User: A lone tryptophan sits in the helical site where this 67-residue minibinder meets FliS, a flagellar secretion chaperone from Pseudomonadota.

Target: MFGLNAGVNAYAKVGVETGVVAASPARLIVMLYEGAIAACNLAIKHIRERDYAGKSADLTKAISIIENGLRASLDSKGGGEIAESLDALYVYMSKRLYLANSQSDIAAVEEVVRLLNELNEAWSALASQSAGAVPRQEPQQHSQRQLEKAYS

Starting binder: DKLSGNKSPEEVEMIRRFMNEVMGSASEEDLLKILYAVQRILGELAGTPEEVDAEYERAMKALKAAQ

Computed backbone of the complex, before any changes:
């Protein structure tokens, strides 16, 4: 989707141009959580559609984000109690999703989505403190007058 | 979305640097809130969320008394 509706949604364009809110390192972490949640939700949809290959791809992606993005980025030497607690929780979620994949277990995937959302709320609070840019939240309205003025 | 793609070694290192920056620059209160959020989940899974709530209240009270 090289969407070049440039000027149709300047709010979305600002978010895309930065890719990551550079003034808010916590925003990158939030985006990783959002990516894992989106993959989990798509997996649930694919299970209901009996698209088991698609579900497997989605859950593999979610596990990869948790393990290779979130867990791998923890500093186990200097992170202290927070890093140890997050590591344990990430291991739990990855194992939960791995088993859910083998069993097509929607309830287990929903549990992981709930946990990711709870964690994401904590990280989003930190991102809001340091962000000058409009936060990228799931489809909630923000001030977008400048986006509409950039309409092409 | 690009965040759902493969994780290159460069991506992992960038995320690690951002995580370290967040942990190093966040206030002690914010770090305690993050720890509580994680520990509360673990407490629910272990069946002892009330112990986590009590520990958090003690830690937050001590933190505020030191300010």
């Amino acid at each position: 989707m090289f969407g070049l509706n440039a000027g149709v949604n300047a709010y979305a364009k600002v978010g895309v141009e930065t890719g990551v809110v550079a003034a808010s390192p916590a925003r990158l972490i939030v985006m990783l959580y959002e990516g894992a949640i989106a993959a989990c939700n798509l997996a649930i949809k694919h299970i209901r559609e009996r698209d088991y290959a698609g579900k497997s791809a989605d859950l593999t992606k979610a596990i990869s984000i948790i393990e290779n993005g979130l867990r791998a980025s923890l500093d186990s030497k200097g992170g202290g109690e927070i890093a140890e607690s997050l590591d344990a929780l990430y291991v739990y979620m990855s194992k939960r999703l791995y088993l859910a994949n083998s069993q097509s277990d929607i309830a287990a995937v929903e549990e992981v989505v709930r946990l990711l959302n709870e964690l994401n709320e904590a990280w989003s609070a930190l991102a809001s403190q340091s962000a000058g840019a409009v936060p990228r939240q799931e489809p909630q309205q923000h001030s977008q007058r400048q986006l509409e003025k950039a309409y092409s | 979305d690009k965040l759902s793609g493969n994780k290159s070694p460069e991506e992992v290192e960038m995320i690690r640097r951002f995580m370290n920056e967040v942990m190093g620059s966040a206030s002690e209160e914010d770090l305690l809130k993050i720890l509580y959020a994680v520990q509360r989940i673990l407490g629910e899974l272990a069946g002892t969320p009330e112990e986590v709530d009590a520990e958090y209240e003690r830690a937050m009270k001590a933190l505020k008394a030191a300010q």

How do they fit together?

Reply: That tryptophan, target W123, touches the binder's first and second helices. Helix 1 also covers target P25, L28 and S73, while helix 2 runs along target I82, S85 and L119. Every structure and outcome here is a computed prediction, with nothing measured in a lab. Each round is compared with the incumbent, the best design so far.

User: Binder D1, in the opening loop, has no steady target contact. Is predicted binding stronger or weaker with D1->G?

Reply: Weaker. The variant cannot be placed reliably, and the contacts don't explain why.

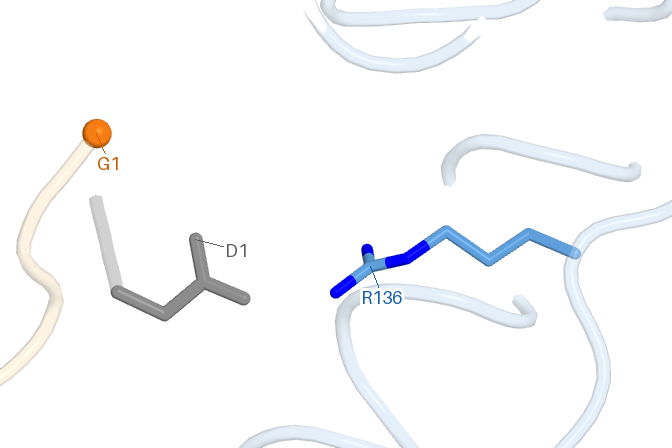
D1->G overlaid on the earlier pose near target R136, with the old side chain gray, the new one orange and target residues blue. Each close-up shows one of several predicted models, with close polar atoms joined by dashes; the text follows the consensus of the predictions, so the two can differ.

User: Binder V22, in helix 1, rests against target P25, A26 and W123. Does V22->T lose or gain predicted affinity?

Reply: It loses affinity, and its pose is uncertain. Threonine keeps valine's shape but replaces a methyl with a hydroxyl, which is probably costly to bury among these nonpolar residues.

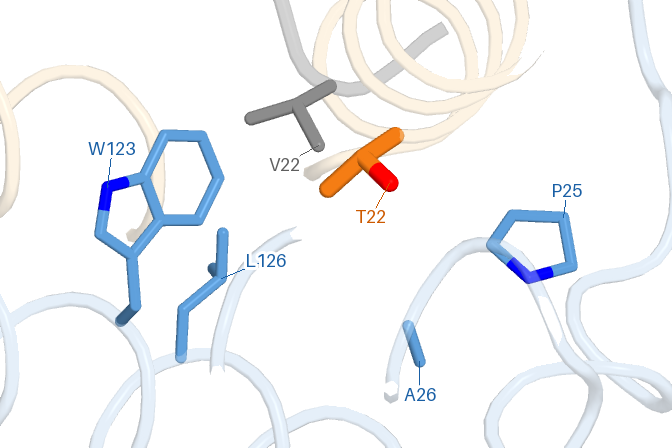
V22->T with target P25, A26, W123 and L126.

User: Binder K2, in the opening loop, has no lasting partner. Does K2->I improve or worsen modelled binding?

Reply: It worsens it. No dependable pose emerges, so the cause is unclear.

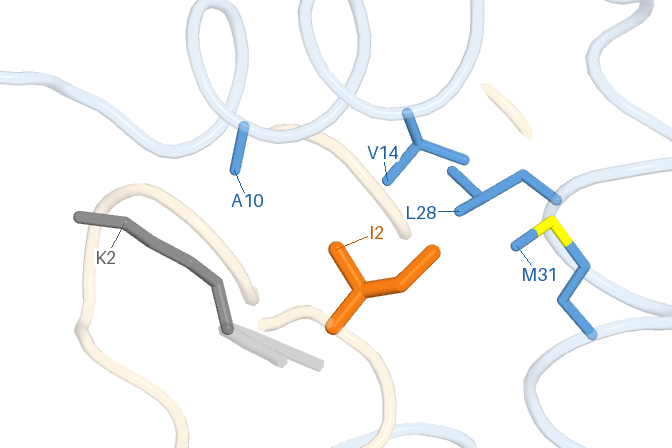
K2->I with target A10, V14, L28 and M31.

User: Binder Q39, in helix 2, hydrogen-bonds to target S85. Can Q39->K be expected to out-bind the incumbent?

Reply: No, it falls short, and its placement is doubtful. Glutamine's amide can both donate and accept hydrogen bonds, whereas the longer lysine only donates and may miss the serine.

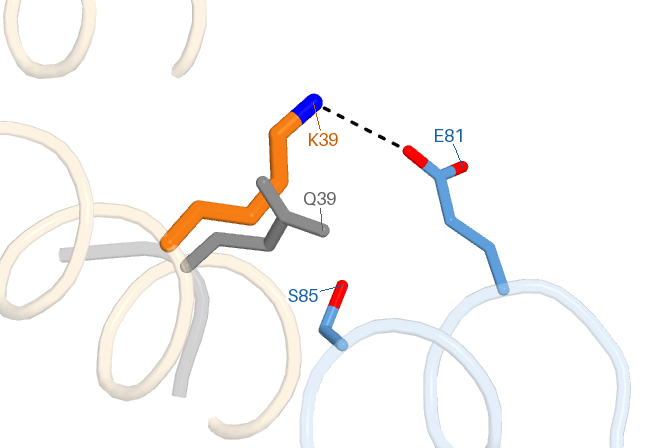
Q39->K with target E81 and S85.

User: Binder A26, in the loop after helix 1, touches target L126. Would you classify A26->Q as enhancing, reducing or neutral for predicted affinity?

Reply: Affinity-reducing. The new contacts are unresolved, but a larger, polar side chain may fit poorly where this turn meets the leucine.

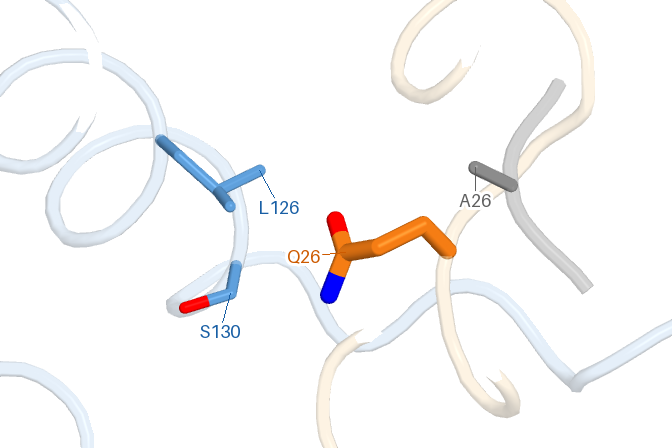
A26->Q with target L126 and S130.

User: Binder loop residue K7 lies against target N68. True or false: K7->T is predicted to favor binding.

Reply: False; binding looks about the same, so the start remains the incumbent. T7 touches target G69 instead. The pose shifts, separating binder I34 from target W123 and binder V38 from target L89. Lysine seems dispensable here.

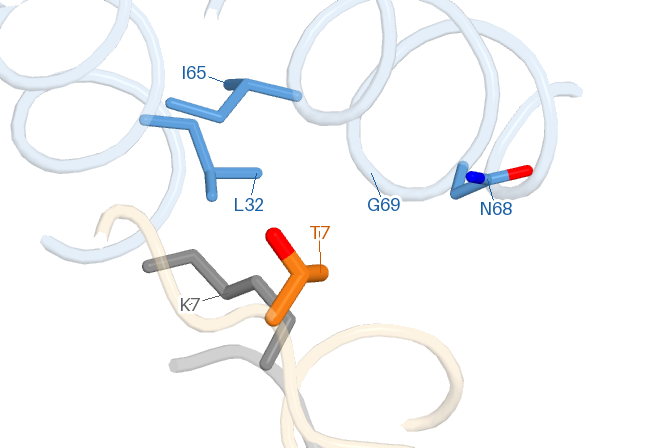
K7->T with target N68 and G69, the old binder overlaid on the new pose.

User: Binder L35, in helix 2, leans on target E81 and I82. Is modelled binding stronger or weaker with L35->I?

Reply: Much weaker, with no trustworthy pose. The two residues are similarly hydrophobic, so shape is the likely issue: isoleucine branches next to the backbone and may not reach the same surface.

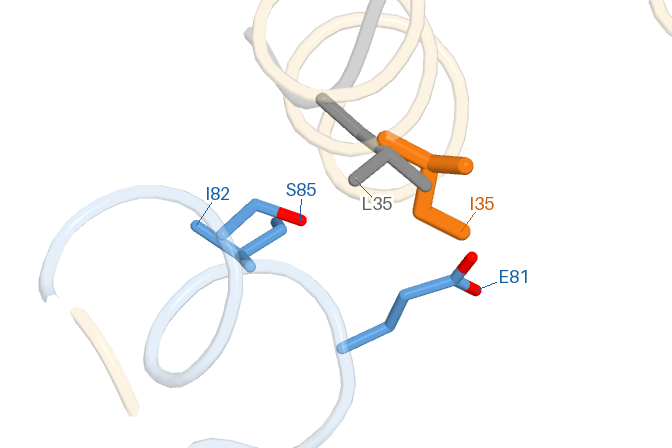
L35->I overlaid on the earlier pose, with target E81, I82 and S85.

User: What about L35->K, at that same contact with target E81 and I82? Does it lose or gain computed affinity?

Reply: It loses affinity and cannot be positioned with confidence. Lysine could in principle pair with the glutamate, but that apparently does not make up for leucine's fit.

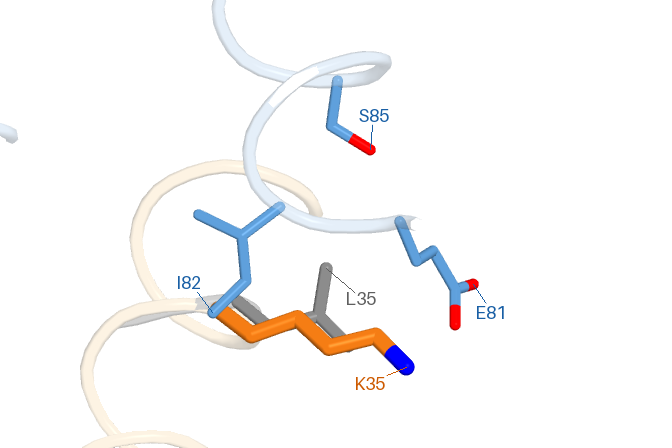
L35->K overlaid on the earlier pose, with target E81, I82 and S85.

User: Binder I15, in helix 1, contacts target L32, G69 and S73. Does I15->V, together with L35->S beside target E81 and I82, improve or worsen predicted binding?

Reply: The pair worsens it and leaves the pose uncertain. Both mutations shrink side chains and may loosen the packing, but this round cannot separate their effects.

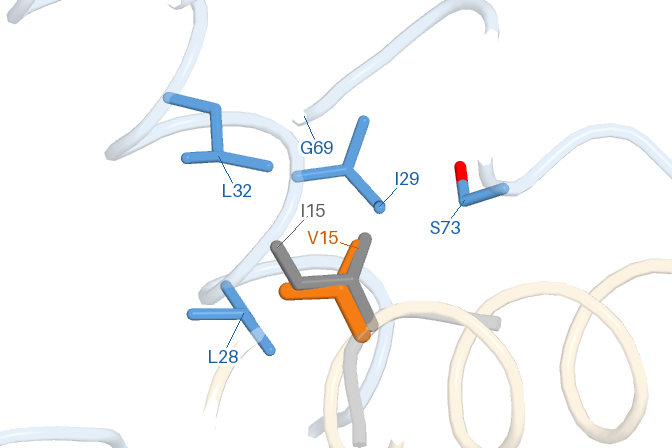
I15->V overlaid on the earlier pose, with target L32, G69 and S73.

User: Binder I34, in helix 2, sits against target W123 and L126. Can I34->K out-bind the incumbent in the predictions?

Reply: No, it falls far short. There is no reliable structure to inspect, but burying a charge in this hydrophobic patch is probably expensive.

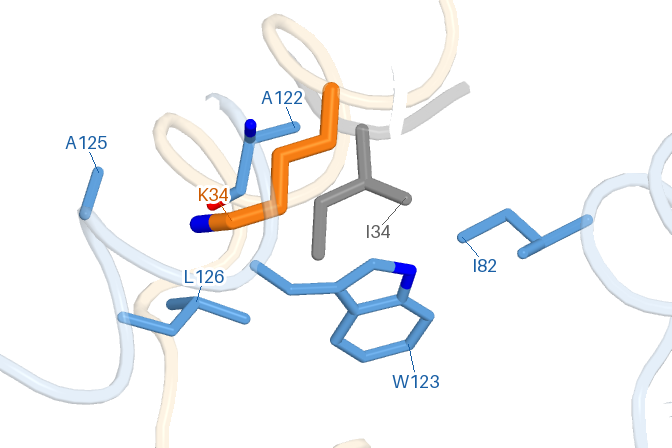
I34->K overlaid on the earlier pose, with target I82, W123 and L126.

User: Back at binder D1, which lacks a steady partner, how would you classify the expected effect of D1->Y?

Reply: It is predicted to reduce affinity, again without a clear pose. Both glycine and tyrosine fare worse than aspartate, so its charge may matter, though no contact shows this.

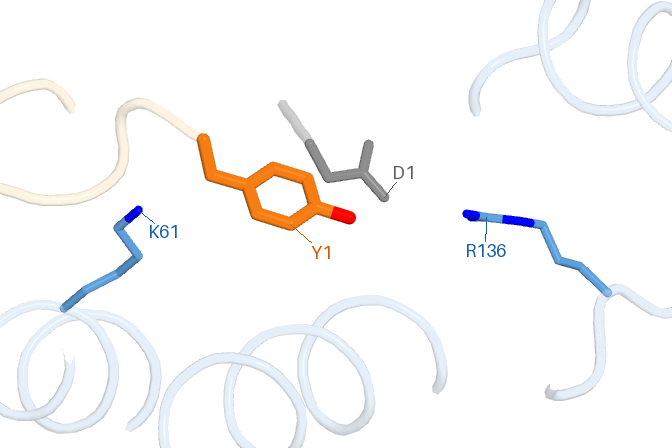
D1->Y overlaid on the earlier pose, with target K61 and R136.

User: The incumbent is still the start, with I34 against target W123 and L126. True or false: I34->F favors modelled binding.

Reply: True, by a large margin, and this variant becomes the incumbent. F34 keeps those partners and adds target I82, L86 and A122. The ring probably fills a hydrophobic pocket between target helices that isoleucine only partly occupies. As the pose shifts, binder M19 gains target S73, binder D30 moves from target L126 to Q129, and binder V38 leaves target L89.

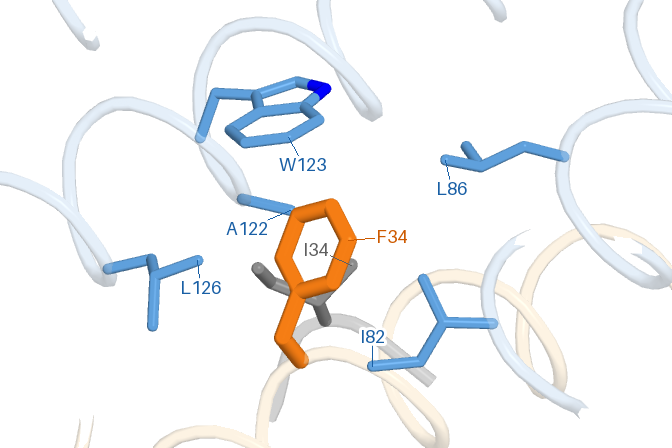
I34->F with target I82, L86, A122, W123 and L126.

User: Binder F34 now spans that pocket, from target I82 and L86 to W123. Is predicted binding stronger or weaker with F34->L?

Reply: Much weaker. In a shifted pose, L34 retains target I82, A122 and L126 but misses L86 and W123, although binder V38 regains target L89. Hydrophobicity alone seems insufficient without the ring's size and flat face.

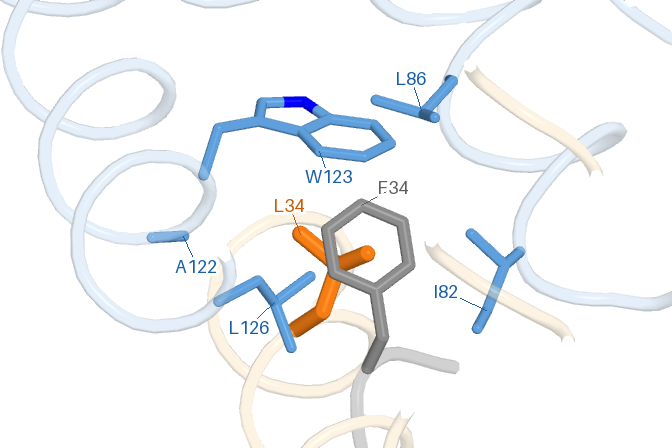
F34->L with target I82, L86, A122, W123 and L126.

User: Does F34->A, in the same pocket, lose or gain expected affinity?

Reply: It loses a great deal. A34 reaches only target L126, and the binder shifts. Its E11 and I15 find target L28, and I15 also finds target I29, but its M19 and M23 lose target S73 and W123, respectively. A methyl group presumably leaves the pocket mostly empty. F34 stays.

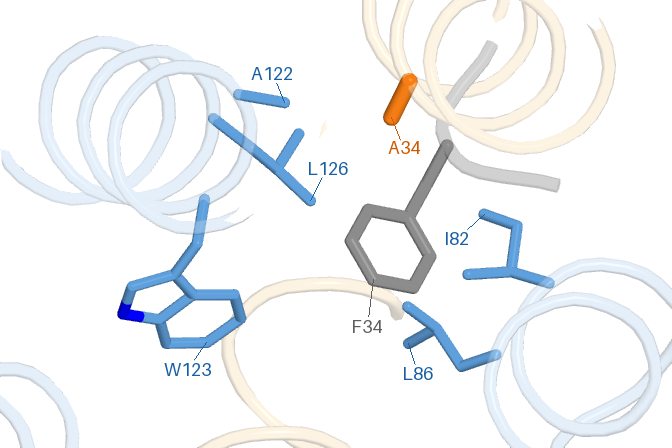
F34->A with target I82, L86, A122, W123 and L126.

User: Binder K2 still makes no consistent contact. Does K2->L improve or worsen computed binding?

Reply: It improves it and is carried forward alongside F34. L2 settles against target L28. Binder G5 gains a backbone hydrogen bond to target S64, while binder M19 and E21 pick up target L70 and P25, respectively. Leucine may anchor the loop. Isoleucine's poorer result here could reflect its different branching or the absence of F34 in that round.

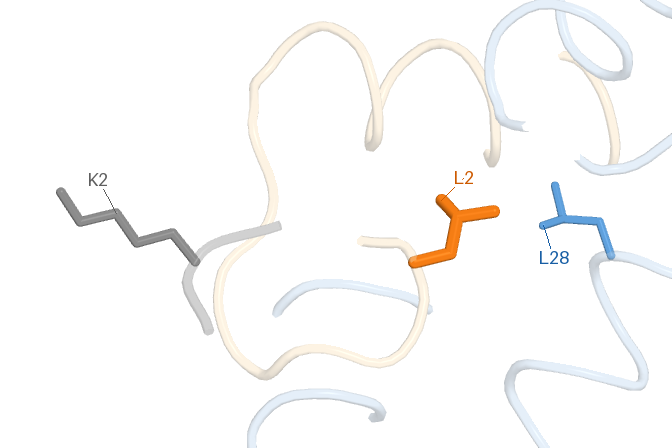
K2->L with target L28, the old binder overlaid on the new pose.

User: In helix 1, binder R16 hydrogen-bonds to the backbone of target A72 and touches S73, while binder E21 meets target P25. Can R16->H with E21->L be expected to out-bind the incumbent?

Reply: No, it falls far short. H16 bonds to the backbone of target S73 and touches D75, while L21 has no steady partner. Binder L2, L3 and I15 gain hydrophobic contacts, but binder V12 loses its backbone bond to target S73, and binder F18 and M19 lose target L28 and L70, respectively. Helix 1 may be seated less well, and either mutation could be responsible.

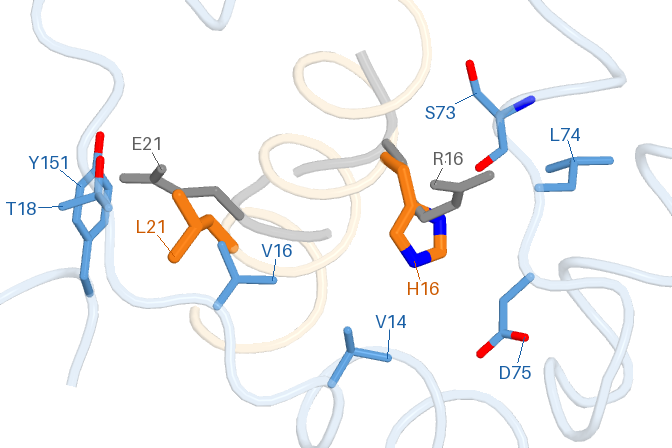
R16->H and E21->L with target S73, L74 and D75, the old binder overlaid on the new pose.

User: Binder I15 still meets target L32, G69 and S73. Is I15->T predicted to be affinity-enhancing, affinity-reducing or neutral?

Reply: Neutral, so the incumbent keeps isoleucine. The pose shifts, and T15 retains only target S73. A hydroxyl may be tolerable beside that serine, though the contacts don't explain why the lost packing costs so little.

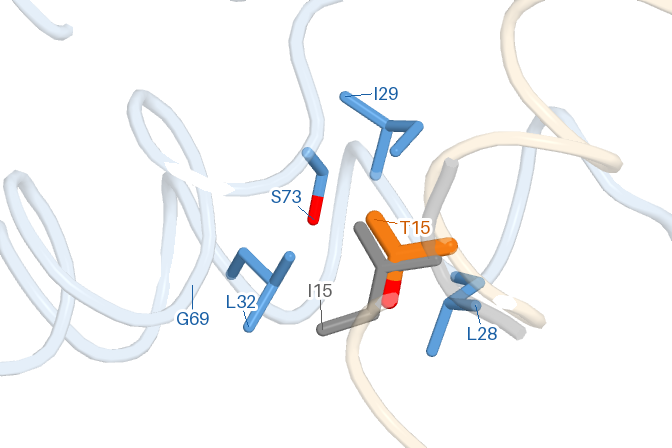
I15->T with target L32, G69 and S73.

User: In helix 1, binder F18 covers target P25 and L28, while binder S25 grazes target S130, A133 and V134. True or false: F18->A with S25->A favors predicted binding.

Reply: True, and both mutations join the incumbent. A18 still touches target P25 and L28, A25 just brushes target S130, and a shift brings binder M14 onto target L28. Removing the ring may let the helix settle closer, and alanine may stabilize the helix itself, but neither mutation can be credited alone.

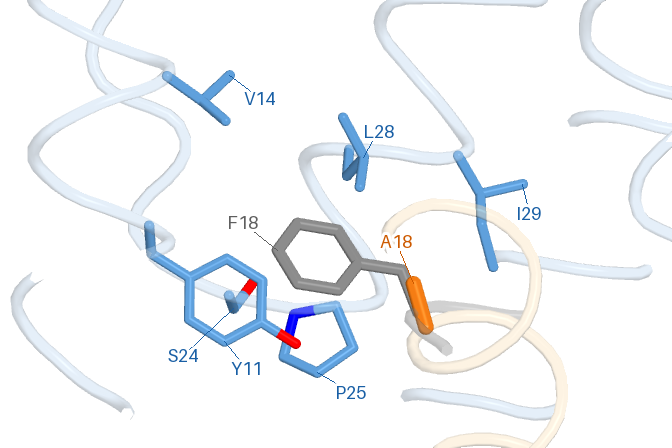
F18->A with target P25, L28 and I29.

User: Binder L3, in the opening loop, now rests on target L32. Is modelled binding stronger or weaker with L3->F?

Reply: Neither; it is about equal, so leucine stays. F3 touches target M31 and G35 and makes a backbone hydrogen bond to target K61, apparently trading one adequate arrangement for another.

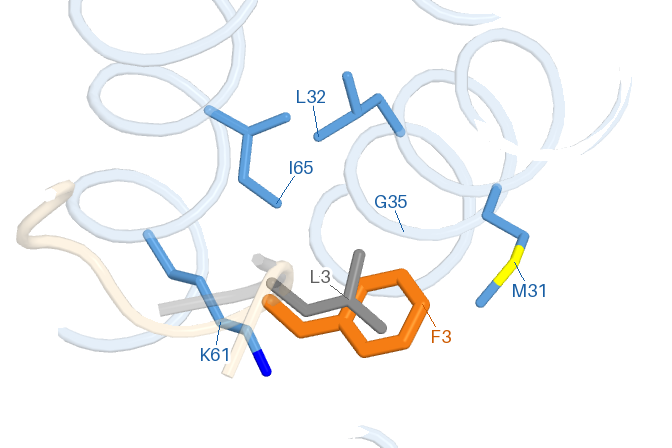
L3->F with target M31, L32, G35 and K61.

User: Which design is best overall?

Reply: The one carrying K2->L, F18->A, S25->A and I34->F. It is predicted to bind far better than the start, with a confidently modelled interface.

Its sequence: DLLSGNKSPEEVEMIRRAMNEVMGAASEEDLLKFLYAVQRILGELAGTPEEVDAEYERAMKALKAAQ

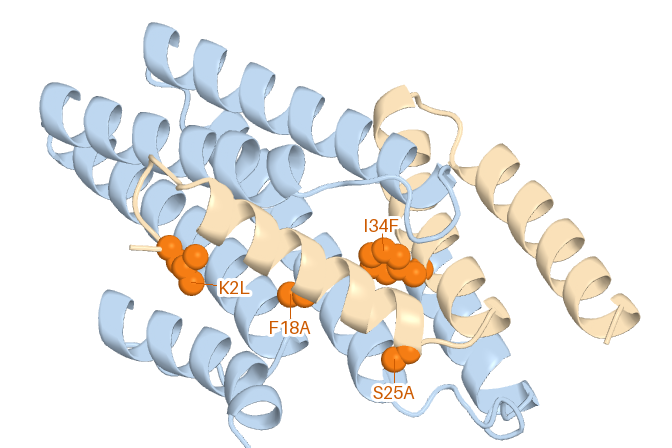
The whole final complex, with the target pale blue, the binder pale orange and side chains that differ from the start as orange spheres.

User: What does this target want from a binder?

Reply: Above all, the predictions favor phenylalanine at binder position 34, in the pocket formed by target I82, L86, A122, W123 and L126. Around it, they favor the binder's nonpolar V22 against target W123, a small A26 in the turn, L35 against target I82, and Q39 hydrogen-bonding to target S85. With F34 present, they also favor leucine at binder position 2, against target L28, and alanines at 18 and 25 taken together. Binder positions 3, 7 and 15 show some tolerance.

On the binder, the predictions argue against lysine or smaller aliphatic residues at 34, threonine at 22, glutamine at 26, isoleucine or lysine at 35, and lysine at 39. They also disfavor glycine or tyrosine at 1, and R16->H combined with E21->L. Hydrophobic bulk appears to help only where its shape fits the target's surface.